Biochemist: The starting design is an 89-residue minibinder against a phosphoesterase from Clostridia.

Target: MKIGVLSDTHGMRNIAEKALKHMKDIDIIIHAGDLVSDARYLETLKYKVFCVAGNCDPFAIEPTEKILELQGKRIFLTHGHTYRVKYGYKELLTRARQISADIVIFGHTHLPENAYIDNILFFNPGSTALPKKGGPGTYGILEIIDGTIKAYVNTI

Starting binder: SEQEEVLRVFKKEYEKTKSLQKALLKVFELMEKIKKKLGIDDFDEYHYEVVKNGKNYSKEFLKSILMDMMSDVFGDRKDVIREFLKIIN

This is the structural model for those sequences.
Amino acid sequence: MKIGVLSDTHGMRNIAEKALKHMKDIDIIIHAGDLVSDARYLETLKYKVFCVAGNCDPFAIEPTEKILELQGKRIFLTHGHTYRVKYGYKELLTRARQISADIVIFGHTHLPENAYIDNILFFNPGSTALPKKGGPGTYGILEIIDGTIKAYVNTI
Amino acid sequence: SEQEEVLRVFKKEYEKTKSLQKALLKVFELMEKIKKKLGIDDFDEYHYEVVKNGKNYSKEFLKSILMDMMSDVFGDRKDVIREFLKIIN
Repeated sequence: MKIGVLSDTHGMRNIAEKALKHMKDIDIIIHAGDLVSDARYLETLKYKVFCVAGNCDPFAIEPTEKILELQGKRIFLTHGHTYRVKYGYKELLTRARQISADIVIFGHTHLPENAYIDNILFFNPGSTALPKKGGPGTYGILEIIDGTIKAYVNTI
Repeated sequence: SEQEEVLRVFKKEYEKTKSLQKALLKVFELMEKIKKKLGIDDFDEYHYEVVKNGKNYSKEFLKSILMDMMSDVFGDRKDVIREFLKIIN
């Protein structure tokens, strides 16, 4: 299974579409929030999308977190603002351990992350629209094949 | 309060210019001072340069930047967010 991962698209739908053109043969999209409306827009392009509400989605009906079961892996999806990820991962790690997550997908920081912490993959695709360090926006690819996880972040 | 000062400065600039972009830029420096006092990171300094130098940004993009800045300083308080959104209609 090949998953396209986006976050922090902030209403820049043309940039999100450009990122999708780089994502050859993806099965689904995961959108980690900011904005839910961008994720819903991608659904109108006939992609299967899982999304959560970010801090810029305060009135959205969508939940701020989801647990997904994909290819035998448990994925904890959150924007991360409710776990204070700009100040460290302690709260997010505590939650991920409680639910026995294999992968945490989050956003909010506008910085890519791709690291194992306590045998849990912490994966942030960075911001498609507004990367913190400048340059082109980023997106993530997550592949789950025969219990093996491959994750990487690319520039647009 | 700092919340009331930020709201006042934003409202004054928005009413004067009818520009969400200019109002956002005006309050940015004030909000960065508040964030530094609170030990919050400096990512907004880069976003300030992006907003300052760009043109034809959508209202949705600029509102999302405002809400992101607000969240860093005042948390996810819906009442505060509503007050700012009322100003821009």

How does it sit?

Structural biologist: Binder helix 4 lies across the target's loops, with F61 against target H10, M12 and L130, and E60 paired with target R13. Helix 5 covers target P58 and F59, while binder Y46 meets the target's 131–134 loop. All structures and binding effects here are computed, not measured.

Biochemist: With that as the reference, what do the substitutions I81→T and R82→K do?

Structural biologist: The candidate is predicted to bind worse. In helix 5, K82 still meets target F59, but T81 only grazes target P58 and F59, which isoleucine covered. A polar hydroxyl may suit that greasy patch poorly, though either substitution could be responsible.

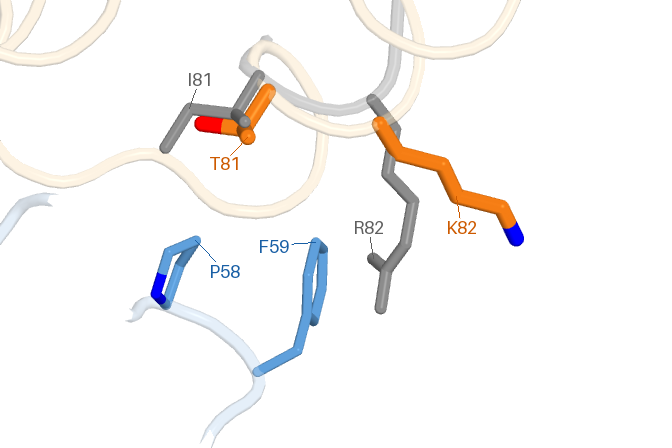
I81→T and R82→K beside target P58 and F59, with old side chains gray, new ones orange and target residues blue. These views use one predicted model apiece and draw its polar contacts as dashes; the discussion ignores those that don't recur across predictions.

Biochemist: And H47→R with F61→L?

Structural biologist: This underperforms in silico. Position 47, in helix 3, leaves target H110 and L130 and brings positive charge near target K86 and K132, probably causing repulsion. The smaller L61 loses target H10, and binder E60 loses its salt bridge.

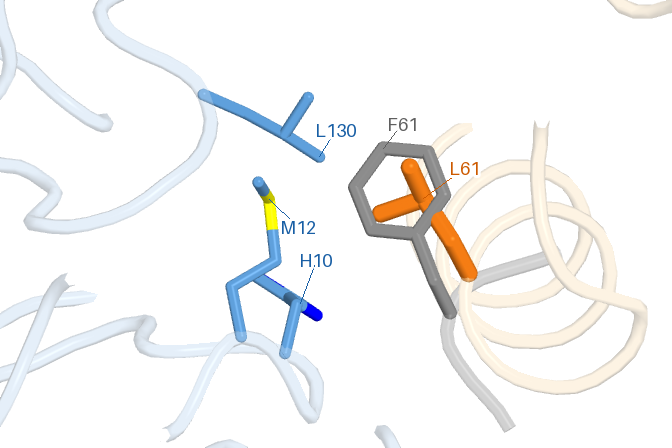
F61→L with target H10, M12 and L130.

Biochemist: What about E15→N and Y46→R?

Structural biologist: They are predicted to be neutral together. Position 15, in helix 1, has no lasting target contact. R46 trades the target's 131–134 loop for L130, suggesting that the tyrosine's contacts are replaceable.

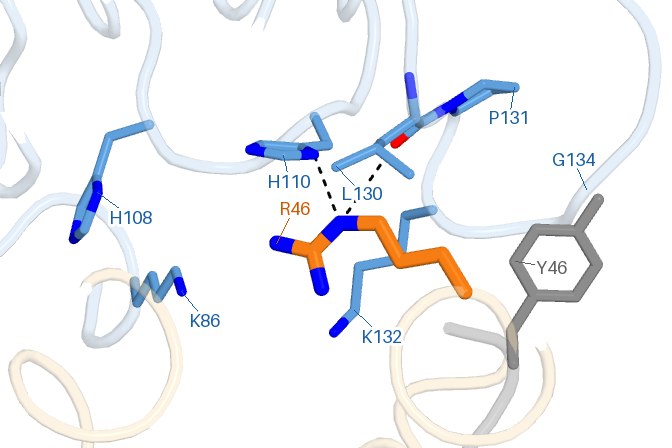
Y46→R among target K86, H110, L130, P131 and K132.

Biochemist: How about L24→I with Y46→N?

Structural biologist: That is expected to be a stronger binder, and becomes the reference. Position 24, in helix 2, stays off the interface. N46 gives up much of the tyrosine's packing but hydrogen-bonds to the backbone of target P131. A short amide may suit this loop, although I24 could contribute indirectly.

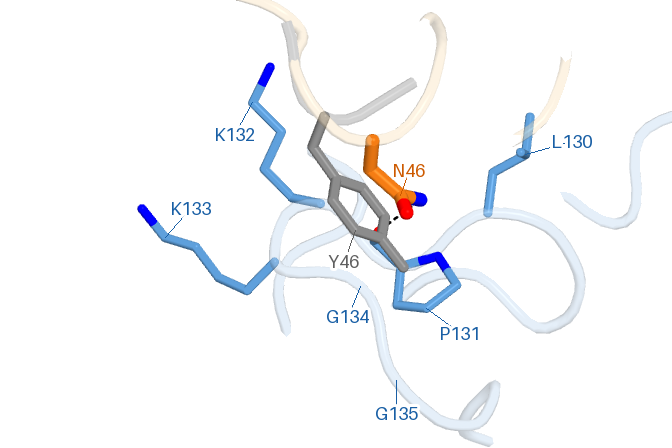
Y46→N beside the target loop from L130 to G135.

Biochemist: Next, I40→F and R82→E?

Structural biologist: The pair is predicted to be deleterious. Loop residue 40 goes from brushing target Y87 to resting against both K86 and Y87, and E82 still touches target F59. These contacts don't explain the decline.

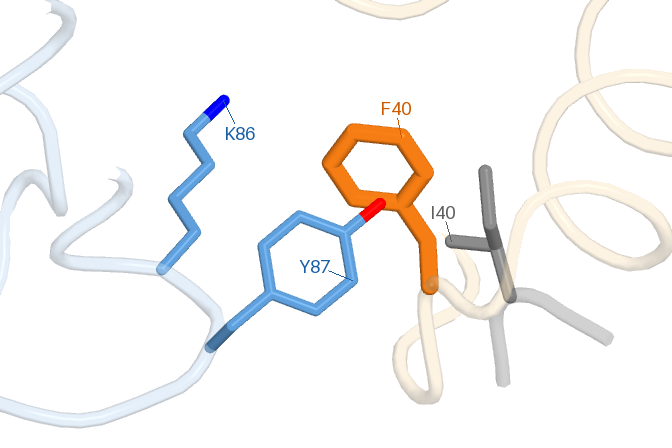
I40→F near target K86 and Y87.

Biochemist: What happens with D68→Y and K78→Y?

Structural biologist: Predicted binding is worse. In helix 4, Y68 exchanges hydrogen bonds with target N55 and H110 for one with K86, and adds packing. Y78 loses the lysine's hydrogen bond to the target P58 backbone, along with its F59 contact. The rings may not compensate for those lost interactions.

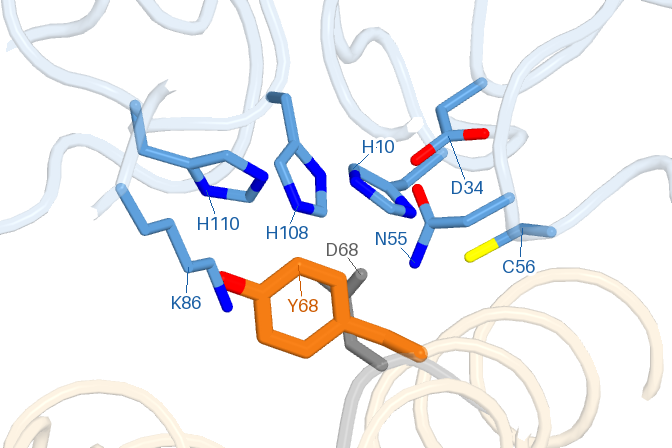
D68→Y among target H10, N55, C56, K86 and H110.

Biochemist: And F61→L combined with S71→A?

Structural biologist: It is expected to be a weaker binder. L61 now loses target L130, and A71, also in helix 4, only skims target N55. Both leucine candidates lose part of the phenylalanine's reach, suggesting that the ring is needed to span this patch, though neither changes position 61 alone.

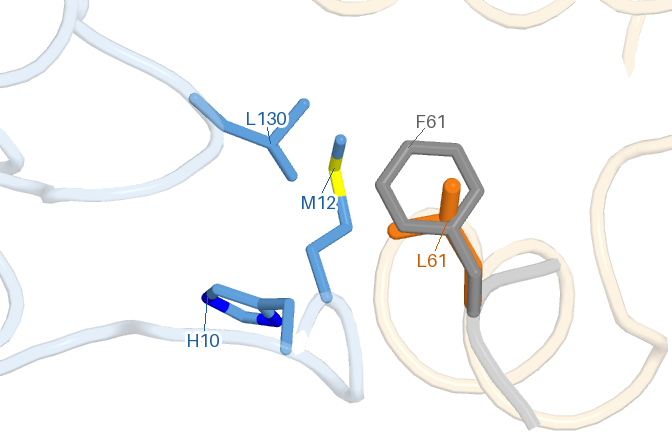
F61→L beside target H10, M12 and L130.

Biochemist: What of I40→L and D44→E, both in the loop?

Structural biologist: Predicted binding is about the same, so the reference stays. Either side chain at 40 just brushes target Y87. E44 loses the aspartate's salt bridge to target K132, which may therefore contribute little.

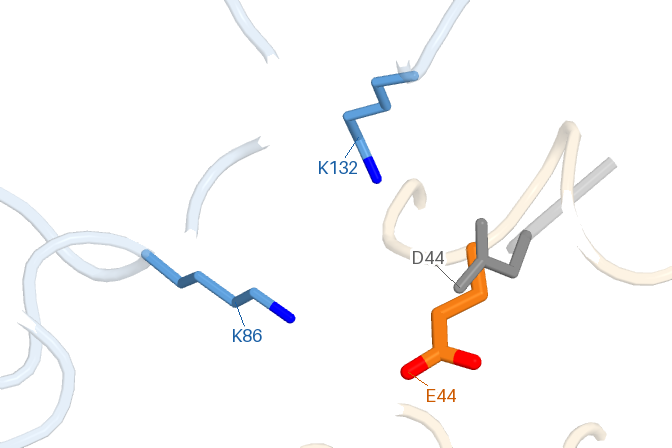
D44→E near target K86 and K132.

Biochemist: Then D44→G with D68→E?

Structural biologist: This outperforms the reference in silico and replaces it. G44 gives up that salt bridge and binder N46 loses its hydrogen bond, but binder F43 now lies against target K86 and Y87, its backbone hydrogen-bonding to K132. Glycine's flexibility may let the loop settle. The longer E68 reaches target H10 and keeps the H110 hydrogen bond, despite nearby target acids D8 and D34. Either substitution could supply the gain.

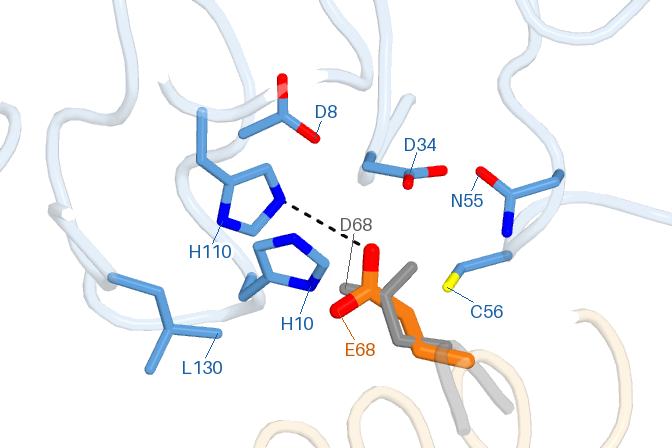
D68→E among target D8, H10, D34, C56 and H110.

Biochemist: How do N46→D and M67→F fare?

Structural biologist: They are predicted to bind worse. N46 was only grazing the target, whereas D46 touches target K132 and hydrogen-bonds to the K133 backbone. However, binder F43 leaves target K86 and Y87, and binder E45 loses its salt bridge to K86. In helix 4, F67 keeps target C56 but loses P58, so both sites may pay a price.

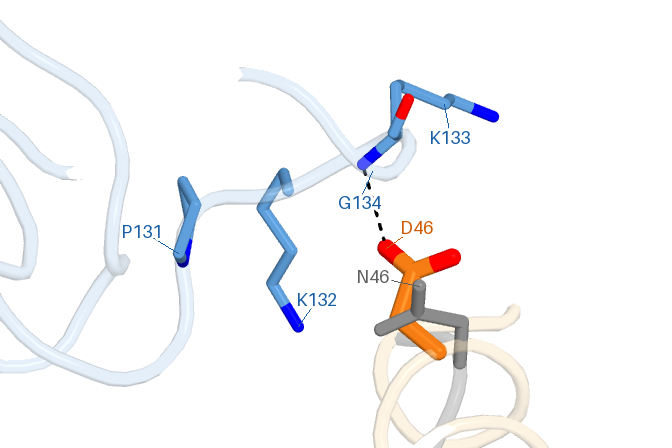
N46→D beside target P131, K132, K133 and G134.

Biochemist: And N46→D with G39→K?

Structural biologist: This candidate also underperforms in silico. Loop position 39 makes no persistent target contact. D46 again bonds to the target K133 backbone, and binder F43 again loses its packing, now with its hydrogen bond too. The aspartate may draw the loop out of a better arrangement.

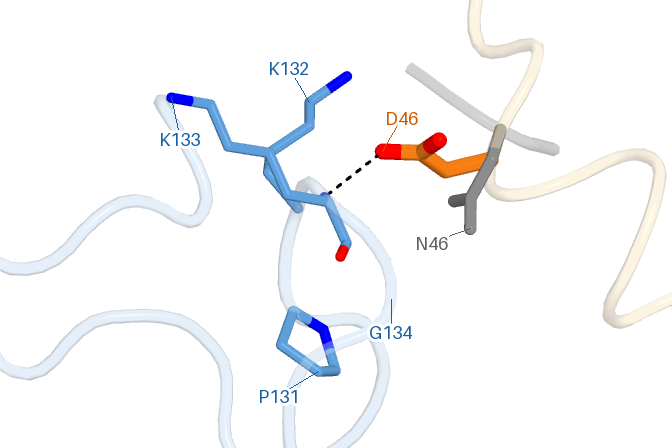
N46→D with the target's P131–G134 loop.

Biochemist: What about F43→Q and E68→D?

Structural biologist: Together they are predicted to be deleterious. Q43 keeps the backbone hydrogen bond to target K132 but loses the ring's contacts with K86 and Y87. The shorter D68 bonds to target N55, giving up H10 and H110. Both the ring and the glutamate's reach plausibly matter.

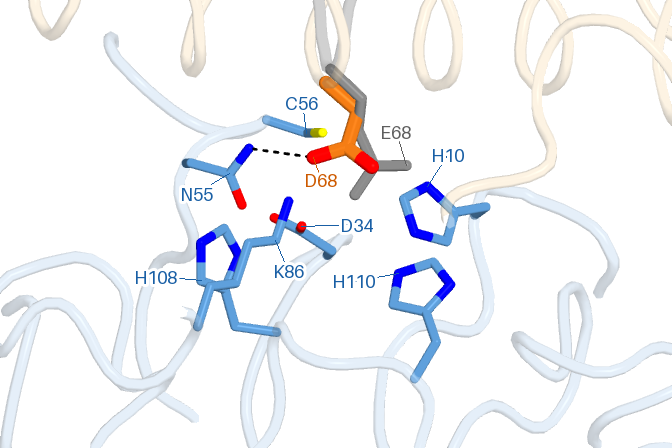
E68→D among target H10, D34, N55, C56 and H110.

Biochemist: And S58→H with S64→Y?

Structural biologist: The candidate is predicted to bind far worse. It cannot be placed reliably on the target, so its contacts are unknown. Loop residue S58 only grazed target G11, but S64, in helix 4, nestled among target H10, L35 and C56, hydrogen-bonding to H10. Tyrosine probably doesn't fit there, though the histidine may share the blame.

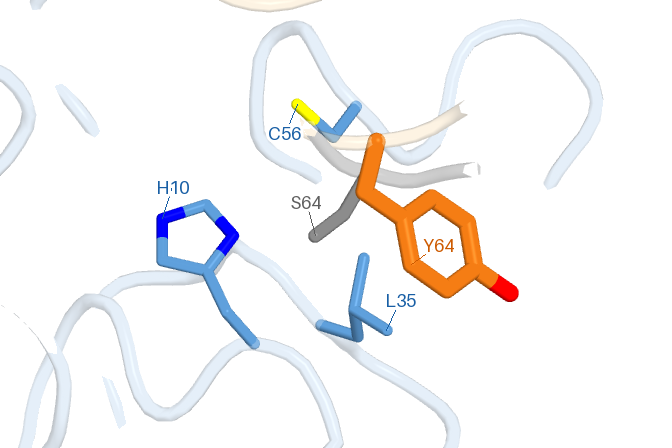
S64→Y with target H10, L35 and C56.

Biochemist: What comes of G39→K and D41→P?

Structural biologist: They are predicted to be beneficial, giving a new reference. K39 stays clear of the target, while P41 gains a contact with target Y87 that the aspartate lacked. Proline sits well against aromatic rings and may stiffen the loop, perhaps outweighing binder E68's lost hydrogen bond to target H110. Its effect isn't separated from the lysine's.

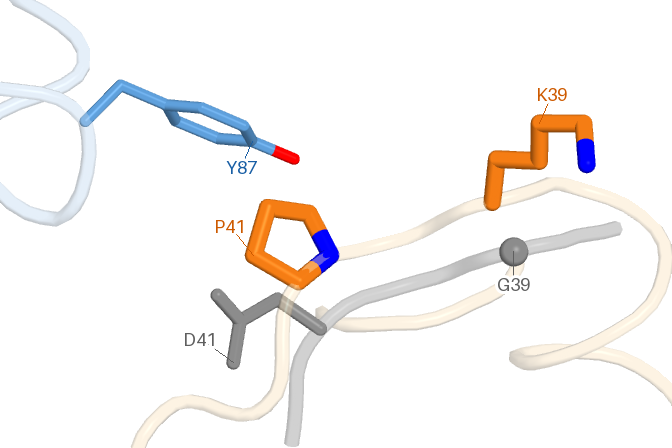
D41→P and G39→K with target Y87.

Biochemist: How about N46→D with H47→E?

Structural biologist: That is expected to be a much weaker binder. D46 again bonds to the target K133 backbone, and position 47, by now out of contact, gains a salt bridge to target K132. Yet binder F43 loses target Y87, and binder E45 loses target K86. The new attractions may displace the loop from more useful contacts.

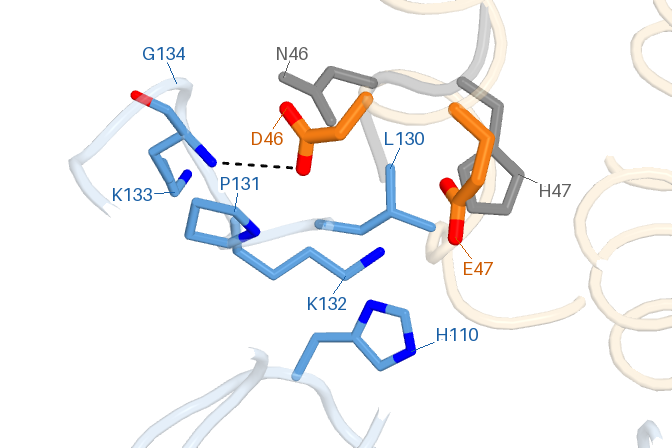
N46→D and H47→E near target H110, L130, K132 and K133.

Biochemist: And H47→E with I81→A?

Structural biologist: Predicted binding is essentially unchanged. E47 has no stable target contact here, so glutamate seems tolerable without D46. A81 still touches target P58 and F59, suggesting that a small nonpolar side chain suffices, although binder K78 loses its hydrogen bond to P58.

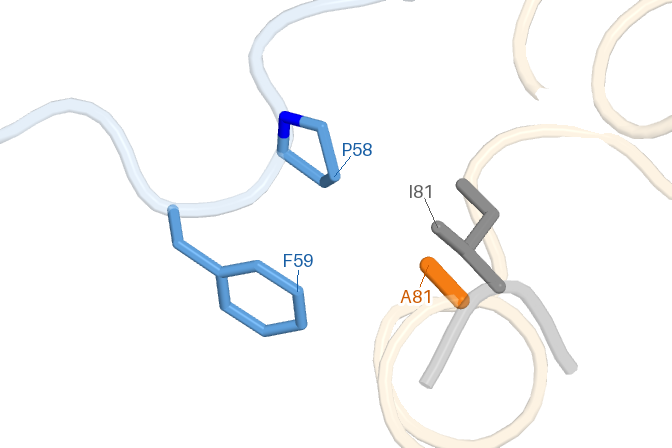
I81→A beside target P58 and F59.

Biochemist: Which design comes out best overall?

Structural biologist: The one carrying L24→I, G39→K, D41→P, D44→G, Y46→N and D68→E. It is predicted to bind far better than the start, with a confidently modelled interface.

Final binder: SEQEEVLRVFKKEYEKTKSLQKAILKVFELMEKIKKKLKIPDFGENHYEVVKNGKNYSKEFLKSILMEMMSDVFGDRKDVIREFLKIIN

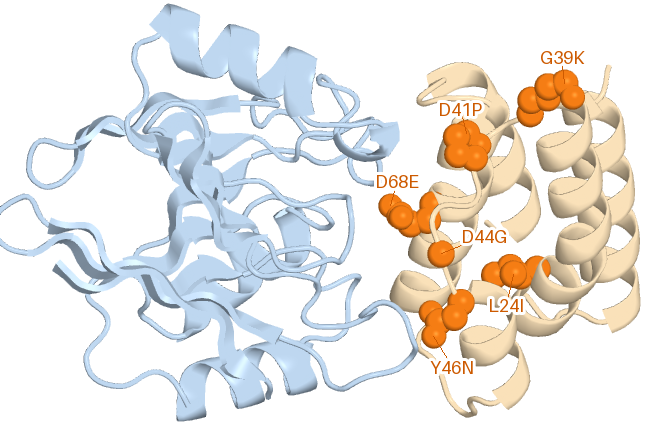
The final complex, with the target pale blue, the binder pale orange and side chains that differ from the start as orange spheres.

Biochemist: So what does this target want from a binder?

Structural biologist: Substitutions came in pairs, so individual preferences are inferences. The predictions favor a helix 4 with aromatic F61 across target H10, M12 and L130, small S64 bonding to H10, and flexible M67 against C56. Acids supply the charge pairs: binder E60 with target R13, and binder E45, E68 and D72 with target K86.

In the binder loop, they favor P41 and aromatic F43 against target Y87, glycine at 44 and an uncharged asparagine at 46. In helix 5, they favor K78 and a nonpolar residue at 81, covering target P58 and F59.

They disfavor bulk at 64, a smaller side chain at 61, positive charge at 47 and especially aspartate at 46, whose new hydrogen bond repeatedly comes with lost packing between binder F43 and target Y87.